# Design review: a nanobody against Escherichia coli TraF

The target was the Escherichia coli plasmid transfer protein TraF.

Target sequence: ARVNTTKSIPVGLYWTSSAPVEKGAYVLFCPPQLGVFDDAKERGYIGAGFCQGGYGYMMKRVLAAKDDAVAVADDGVRVNGELLPLSAPIKADKAGRPLPRYQSNSYTLGNSEVLLMSDVSATSFDGRYFGPINRSQIKTVIRPVITW

Starting nanobody, numbered sequentially along the chain: EVQLVESGGGLVQPGGSLTLSCAASGFTFSDYIMAWYRQAPGKKRELVAGVSRRGRTHYMDSVKGRFTISRDNAKNSVYLQMNSLRAEDTAVYYCAAVDPEMVDDVYWGQGTLVTVSS

Here is the predicted structure of the unmutated complex.
């Protein structure tokens, strides 16, 4: 039998919120139109959808924002000197395809920058691979009911 | 091909019990949040219970203490034990699978009807 799919958040497991975007918030966002996201869509890390570039929304947590110092290295991502759990980028996906290598010495995020990551998944496709993005890409704050 | 197949629905008297099952295939089951939703005639589909990848559970208020969600990753299955059933529990129950990395892309089963009636 065919499985039915919907292209909407599963209300009840997640709720949309009018709360402001701030550190600690979960957000839905449109990936920026960059080659790394075209590759991600081709590989199935992100879906097709209504974002510019034909991308689907991603959901991540804001783990750094304005005035936070962010560094990305092979052993993980640091925010204000503290290593985020499960944040080490891996070199290749399950199919052996190379993952992007973003590296950065510590720098302080500006007003429009956010670092979007999972703090519970070692295999999340997130800011460990593409760095901070502009907060204008954020569409809404969401509140997950089950976080892991 | 992804499949979610619900079973166990039927007619039951108030106060009775029923166990719903959902067998999954075509994806890595342990990577997904699993949930039961229900839809009564003329109402919106609503979450009944969810279970995270690590086994954390959540229930809507009206079913707490009466329903239990569980998952068996070895059998690629999720279950809903429904006890102390009431007329207001009458609905089509749907199994749902959500990849927390792509939360707006939900897989749904075809549903199983539960009727609670004297």
């Amino acid at each position: 039998a065919r499985v039915n799919t919907t292209k909407s958040i599963p209300v009840g497991l997640y709720w949309t919120s009018s709360a402001p975007v701030e550190k600690g918030a979960y957000v839905l966002f449109c990936p920026p139109q960059l080659g790394v996201f075209d590759d991600a869509k081709e590989r199935g890390y992100i879906g097709a959808g209504f974002c510019q570039g034909g991308y689907g929304y991603m959901m991540k947590r804001v783990l750094a924002a304005k005035d936070d110092a962010v560094a990305v290295a092979d052993d993980g991502v640091r925010v204000n000197g503290e290593l985020l759990p499960l944040s080490a980028p891996i070199k290749a996906d399950k199919a052996g395809r190379p993952l992007p290598r973003y590296q950065s010495n510590s720098y302080t995020l500006g007003n429009s920058e956010v670092l979007l990551m999972s703090d519970v998944s070692a295999t999340s496709f997130d800011g460990r691979y593409f760095g901070p993005i502009n907060r204008s890409q954020i569409k809404t704050v969401i509140r997950p009911v089950i976080t892991w | 091909e992804v499949q979610l197949v619900e079973s166990g629905g039927g007619l039951v008297q108030p106060g009775g019990s029923l166990t719903l099952s959902c067998a999954a295939s075509g994806f890595t089951f342990s990577d997904y949040i699993m949930a039961w939703y229900r839809q009564a005639p003329g109402k919106k589909r609503e979450l009944v219970a969810g279970v995270s990848r690590r086994g954390r559970t959540h229930y809507m208020d009206s079913v707490k203490g009466r329903f239990t969600i569980s998952r068996d990753n070895a059998k690629n299955s999720v279950y809903l034990q429904m006890n102390s059933l009431r007329a207001e529990d009458t609905a089509v129950y749907y199994c749902a699978a959500v990849d927390p990395e792509m939360v707006d892309d939900v897989y749904w089963g075809q549903g199983t009807l539960v009727t609670v009636s004297s």

All structures and outcomes described here were computed predictions, and none was tested by experiment.

## p.Arg53Thr

Binder Arg53, in CDR2, rested against target Trp148. Following p.Arg53Thr, predicted binding was essentially unaltered, and the starting design remained the template. Threonine only grazed Trp148, suggesting that the long arginine side chain had contributed little.

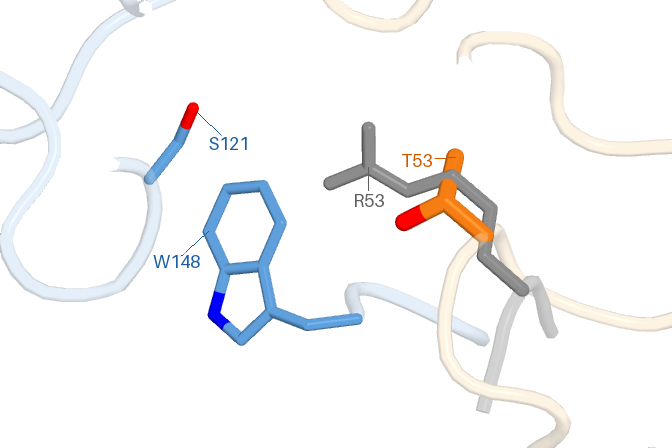
The p.Arg53Thr site, with the old side chain in gray, the new one in orange, and target Ser121 and Trp148 in blue. Here and below, any dashes link polar atoms that lie close in one sampled model; some don't hold up in repeat predictions, and the text doesn't count them.

## p.His58Ile, p.Val103Pro and p.Asp104Ser

In CDR2, His58 lay against target Val145 and Ile146. In CDR3, Val103 touched target Tyr14 and Met59, while Asp104 met target Lys7, Ser8 and Tyr57, sharing a backbone hydrogen bond with Ser8. The modelled interface after these mutations was plausibly more stable, and this mutant became the template.

Ile58 kept the same partners, Pro103 additionally reached target Leu28, and Ser104 retained only Tyr57. Binder Glu101 gained a backbone bond to target Met59. A better hydrophobic fit may have helped, but no single mutation could be credited.

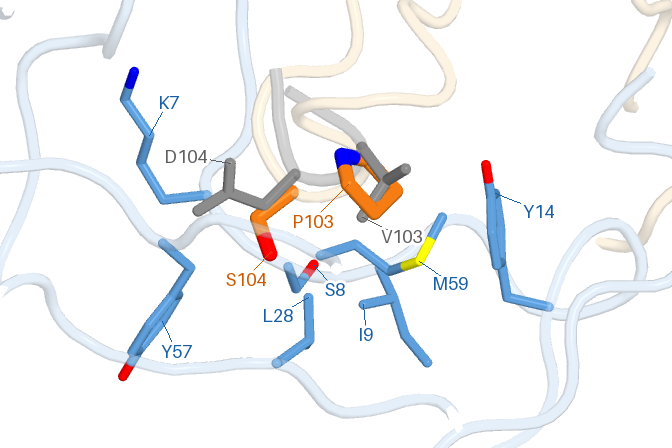
Mutations p.Val103Pro and p.Asp104Ser beside target Ser8, Tyr14, Leu28, Tyr57 and Met59.

## p.Arg54Gly, p.Arg56Gly and p.Val98Ile

In CDR2, Arg54 leaned on target Trp148 and Arg56 skimmed target Val145 and Ile146; in CDR3, Val98 touched target Pro10. With these mutations included, the binder was expected to fall far short of the template. The complex could not be modelled reliably. Two glycines might have loosened CDR2, or isoleucine might have crowded Pro10.

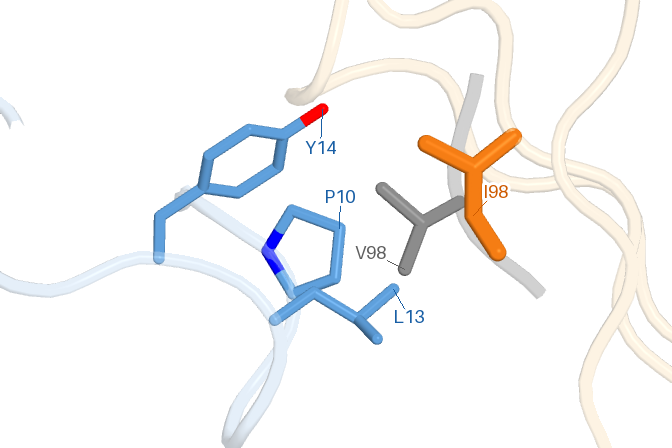
Mutation p.Val98Ile near target Pro10, Leu13 and Tyr14.

## p.Asp105Ser

Asp105, in CDR3, formed a salt bridge with target Lys7. Introducing p.Asp105Ser lowered predicted binding, and it was dropped. Serine made only glancing contacts, and binder Tyr37 and Val106 lost interactions with target Pro10. Removing the charge may have shifted the target's N-terminal loop.

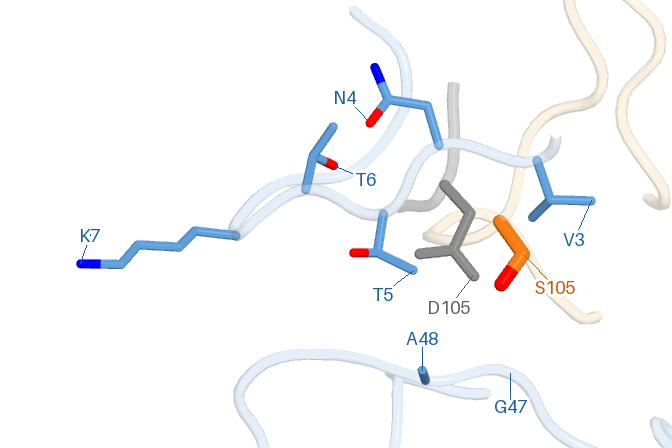
Mutation p.Asp105Ser with target Val3 through Lys7, Gly47 and Ala48.

## p.Val106His

Val106, in CDR3, shared a backbone hydrogen bond with target Thr6 and sat against target Pro10. It seemed that p.Val106His left predicted affinity lower, so the template stood. Histidine instead touched target Ser8 and bonded to its backbone, apparently a poor exchange for valine's contacts.

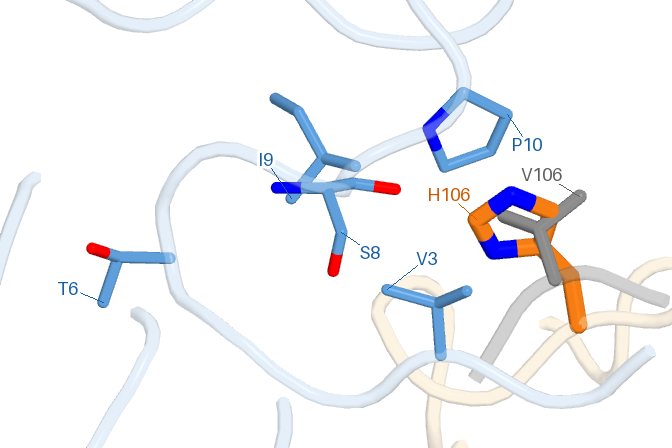
Mutation p.Val106His among target Thr6, Ser8 and Pro10.

## p.Tyr107Gln

Tyr107, in CDR3, lay across target Val3 and Thr5. Following p.Tyr107Gln, computed binding was reduced, and the mutation was set aside. Glutamine found no lasting partner, suggesting that the target's N-terminal stretch preferred a broad aromatic surface.

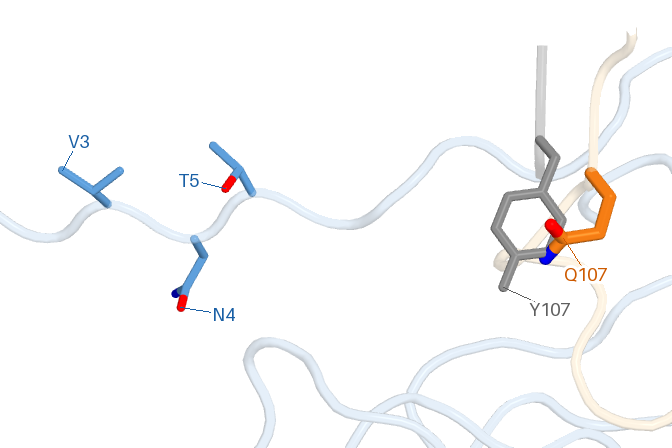
Mutation p.Tyr107Gln beside target Val3, Asn4 and Thr5.

## p.Arg53Gln, p.Glu101Tyr and p.Val106Ser

Binder Arg53 now only brushed target Thr147 and Trp148, and Val106 held target Thr6 and Pro10. Glu101, in CDR3, made a salt bridge with target Lys60 and a backbone bond with target Met59. The modelled interface after these mutations was plausibly far less stable, and the template was retained. No dependable binding arrangement emerged. Losing the charge pair was one possible cause, though it was not isolated.

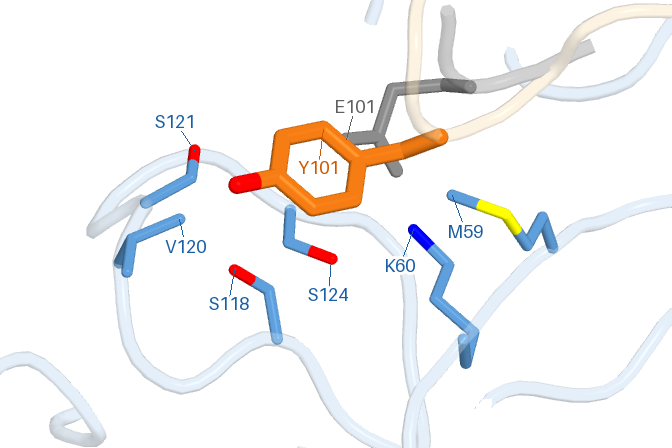
Mutation p.Glu101Tyr near target Met59, Lys60 and Ser124.

## p.Arg53Thr on the updated template

The replacement of binder Arg53, at the fringe of target Thr147 and Trp148, recurred alongside Ile58, Pro103 and Ser104. With p.Arg53Thr included, the binder was predicted to outbind the template by a wide margin, and it became the new template.

Threonine scarcely reached Trp148, while binder Ile33 traded target Ile146 for Tyr14. These small shifts did not explain the gain. The mutation had been neutral in the starting design, so its value apparently depended on the surrounding sequence.

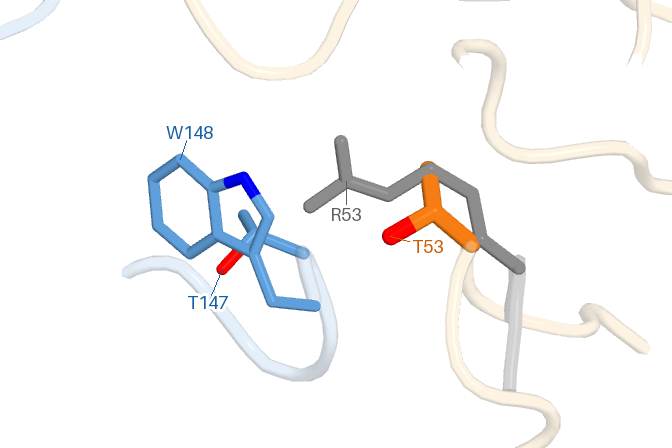
Mutation p.Arg53Thr beside target Thr147 and Trp148.

## p.Glu101Asp

Besides its bonds to target Met59 and Lys60, binder Glu101 here touched target Trp148 and hydrogen-bonded to target Ser124. Introducing p.Glu101Asp left predicted binding about intact, and glutamate stayed. The shorter aspartate kept only the backbone bond and salt bridge, implying that these mattered most.

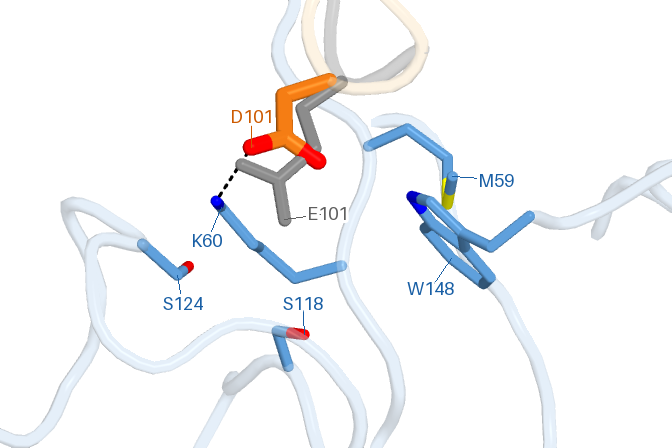
Mutation p.Glu101Asp with target Met59, Lys60, Ser124 and Trp148.

## p.Asp99Arg

Asp99, in CDR3, made marginal contact with target Tyr14. It seemed that p.Asp99Arg left predicted affinity higher, and the mutation joined the template.

Arginine hydrogen-bonded to the backbone of target Gly44, probably because it offered the reach and donor groups that aspartate lacked. Binder Met102 also gained contact with target Met58. The salt bridge from binder Asp105 to target Lys7 disappeared, so that pair was evidently dispensable in this setting.

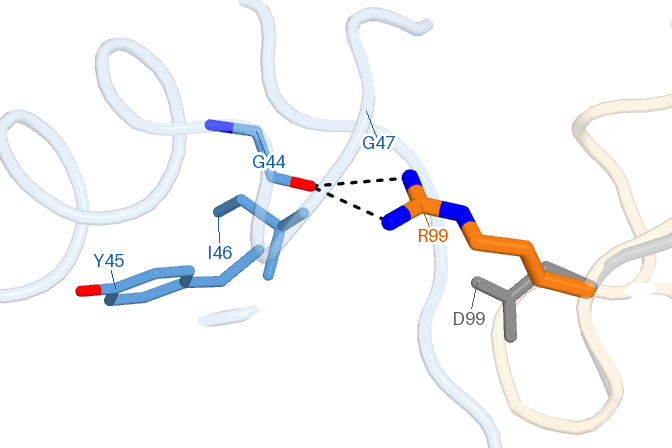
Mutation p.Asp99Arg alongside target Gly44 through Gly47.

## p.Thr53Ile

Binder Thr53 hardly touched target Thr147 and Trp148. The modelled interface after p.Thr53Ile was plausibly as stable as before, and threonine was kept. Isoleucine also just grazed Trp148, consistent with a peripheral position that accepted either branched side chain.

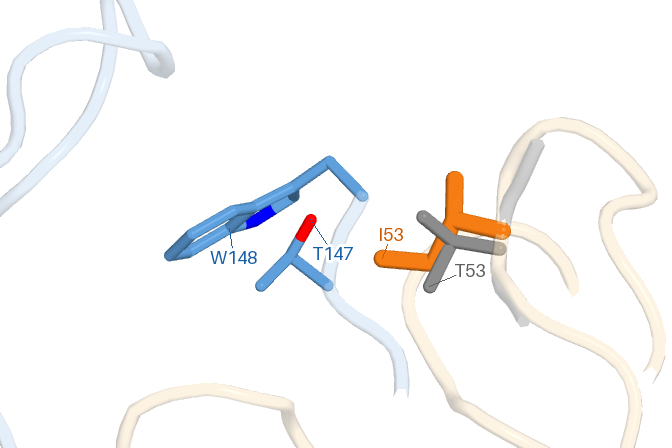
Mutation p.Thr53Ile near target Thr147 and Trp148.

## p.Arg54Trp, p.Ser104His and p.Val106Tyr

Binder Arg54 bonded to the backbone of target Val120 and touched Trp148. Ser104 skirted target Thr6 through Ser8 and Tyr57, while Val106 rested on target Thr6 and Pro10. With these mutations included, the binder was expected to track the template closely, and they were not adopted.

Trp54 lay against both of arginine's partners. His104 and Tyr106 made new hydrogen bonds and packing contacts along the target's N-terminal loop, but binder Ile33 and Pro100 lost target Thr147. Gains on one side may have offset losses on the other.

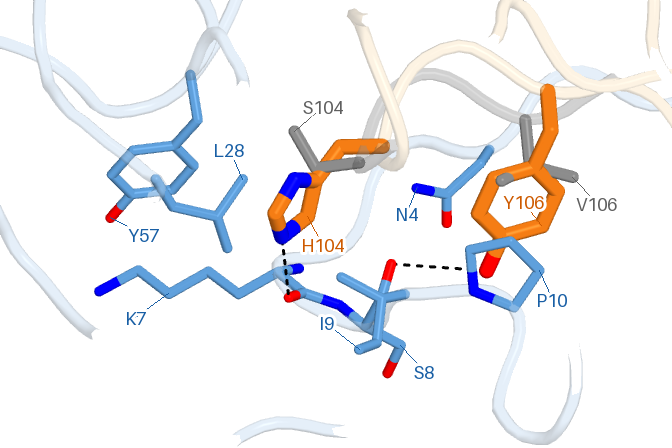
Mutations p.Ser104His and p.Val106Tyr among target Asn4, Lys7 through Pro10, Leu28 and Tyr57.

## p.Tyr107Trp

In this template, binder Tyr107 only brushed target Val3. Introducing p.Tyr107Trp left computed binding roughly unchanged, and tyrosine remained. Tryptophan settled against target Arg2, suggesting that another aromatic ring could serve where glutamine had not.

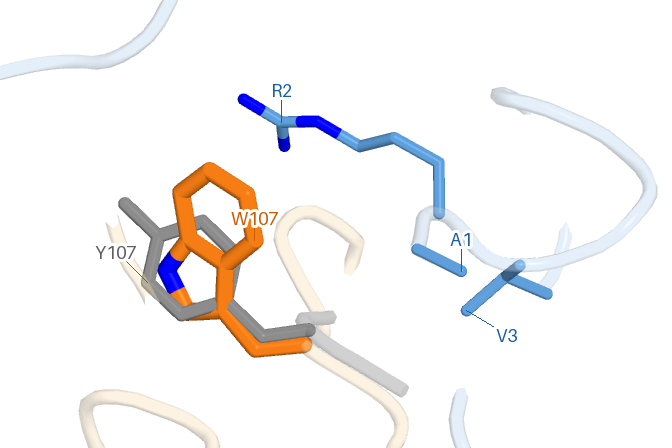
Mutation p.Tyr107Trp beside target Ala1, Arg2 and Val3.

## p.Pro103Ile

Binder Pro103 occupied a hydrophobic patch formed by target Ile9, Tyr14, Leu28 and Met59. It seemed that p.Pro103Ile left predicted affinity lower, so proline stayed.

Isoleucine kept those partners and added target Ile142, but binder Pro100 lost its backbone hydrogen bond to Tyr14, and Ile33 lost target Leu13 and Thr147. Proline's compact, rigid ring may have held the loop in a shape worth more than the extra contact.

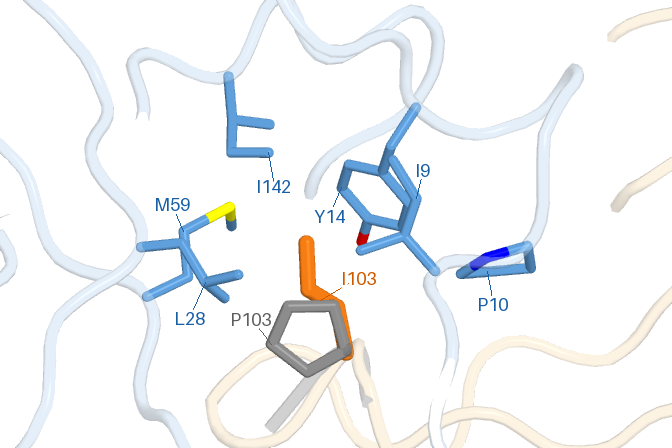
Mutation p.Pro103Ile among target Ile9, Tyr14, Leu28, Met59 and Ile142.

## p.Thr53Gln, p.Ile58Phe and p.Tyr107Asp

Binder Ile58 sat against target Val145 and Ile146, whereas Thr53 lightly touched target Thr147 and Trp148, and Tyr107 grazed target Val3. Following these mutations, predicted binding was sharply reduced, and none was kept.

Gln53 rested on Trp148, Phe58 lost Ile146, and Asp107 had no stable partner. Binder Tyr37 also lost its bond to target Pro10. Extra bulk at 58 or the missing ring at 107 could have contributed, but their effects were not separable.

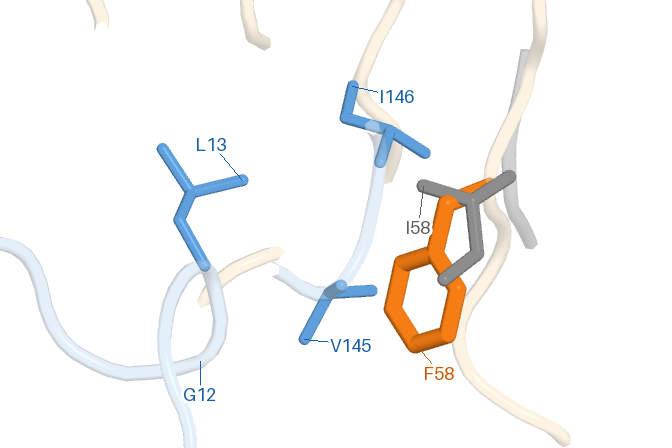
Mutation p.Ile58Phe with target Gly12, Leu13, Val145 and Ile146.

## p.Gly50Phe

Gly50, in CDR2, lay just within reach of target Leu13 and Ile146. The modelled interface after p.Gly50Phe was plausibly much less stable, and the template stood. The binder could no longer be placed with confidence. Glycine had probably left room for the target that a phenyl ring took away.

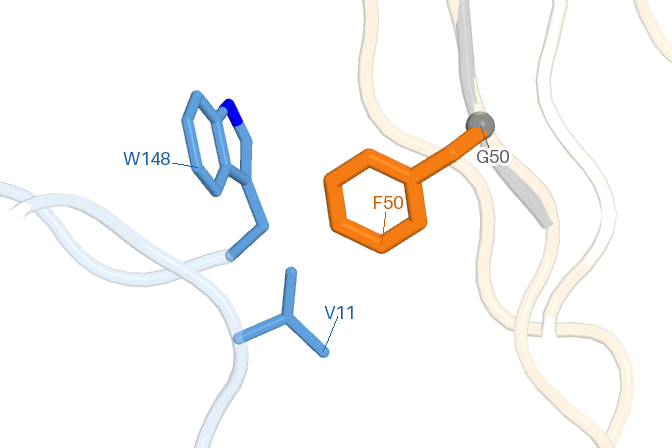
Mutation p.Gly50Phe with target Val11 and Trp148, the old binder overlaid on the new pose.

## The resulting design

The best design was the mutant produced by p.Asp99Arg, which also carried p.Arg53Thr, p.His58Ile, p.Val103Pro and p.Asp104Ser. It was predicted to bind far better than the starting nanobody, with a confidently modelled interface.

Final sequence: EVQLVESGGGLVQPGGSLTLSCAASGFTFSDYIMAWYRQAPGKKRELVAGVSTRGRTIYMDSVKGRFTISRDNAKNSVYLQMNSLRAEDTAVYYCAAVRPEMPSDVYWGQGTLVTVSS

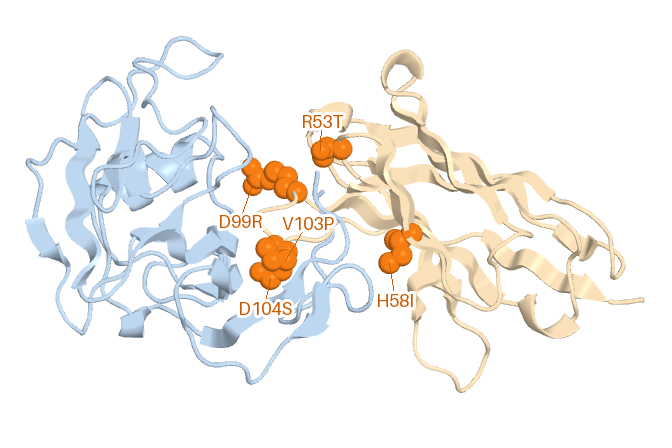
The whole final complex, with TraF in pale blue, the binder in pale orange and side chains that differ from the start as orange spheres.

## What the predictions favored

The predictions favored a binder whose CDR3 carried much of the interface. Arg99 reached the backbone of target Gly44, Pro100 bonded to target Tyr14, and an acidic residue of either length at 101 paired with target Lys60. Met102 covered target Ile46 and Met58, compact Pro103 fitted the hydrophobic patch around target Leu28, and Val106 met target Pro10. Aspartate was preferred to serine at 105, as was an aromatic ring to glutamine at 107.

Outside CDR3, nonpolar Ile33, Ala35 and Leu47 surrounded target Leu13, Tyr37 bonded to the backbone of target Pro10 and Val11, and Ile58 covered target Val145 and Ile146. Binder Ser52 and Arg54 held target Trp148, with threonine or isoleucine suitable between them.

The predictions argued against bulk at binder position 50, isoleucine at 103 and histidine at 106. Paired glycines at 54 and 56, phenylalanine at 58 and tyrosine at 101 were suspect, though seen only alongside other mutations. Additional contacts did not reliably raise predicted affinity when existing ones were lost.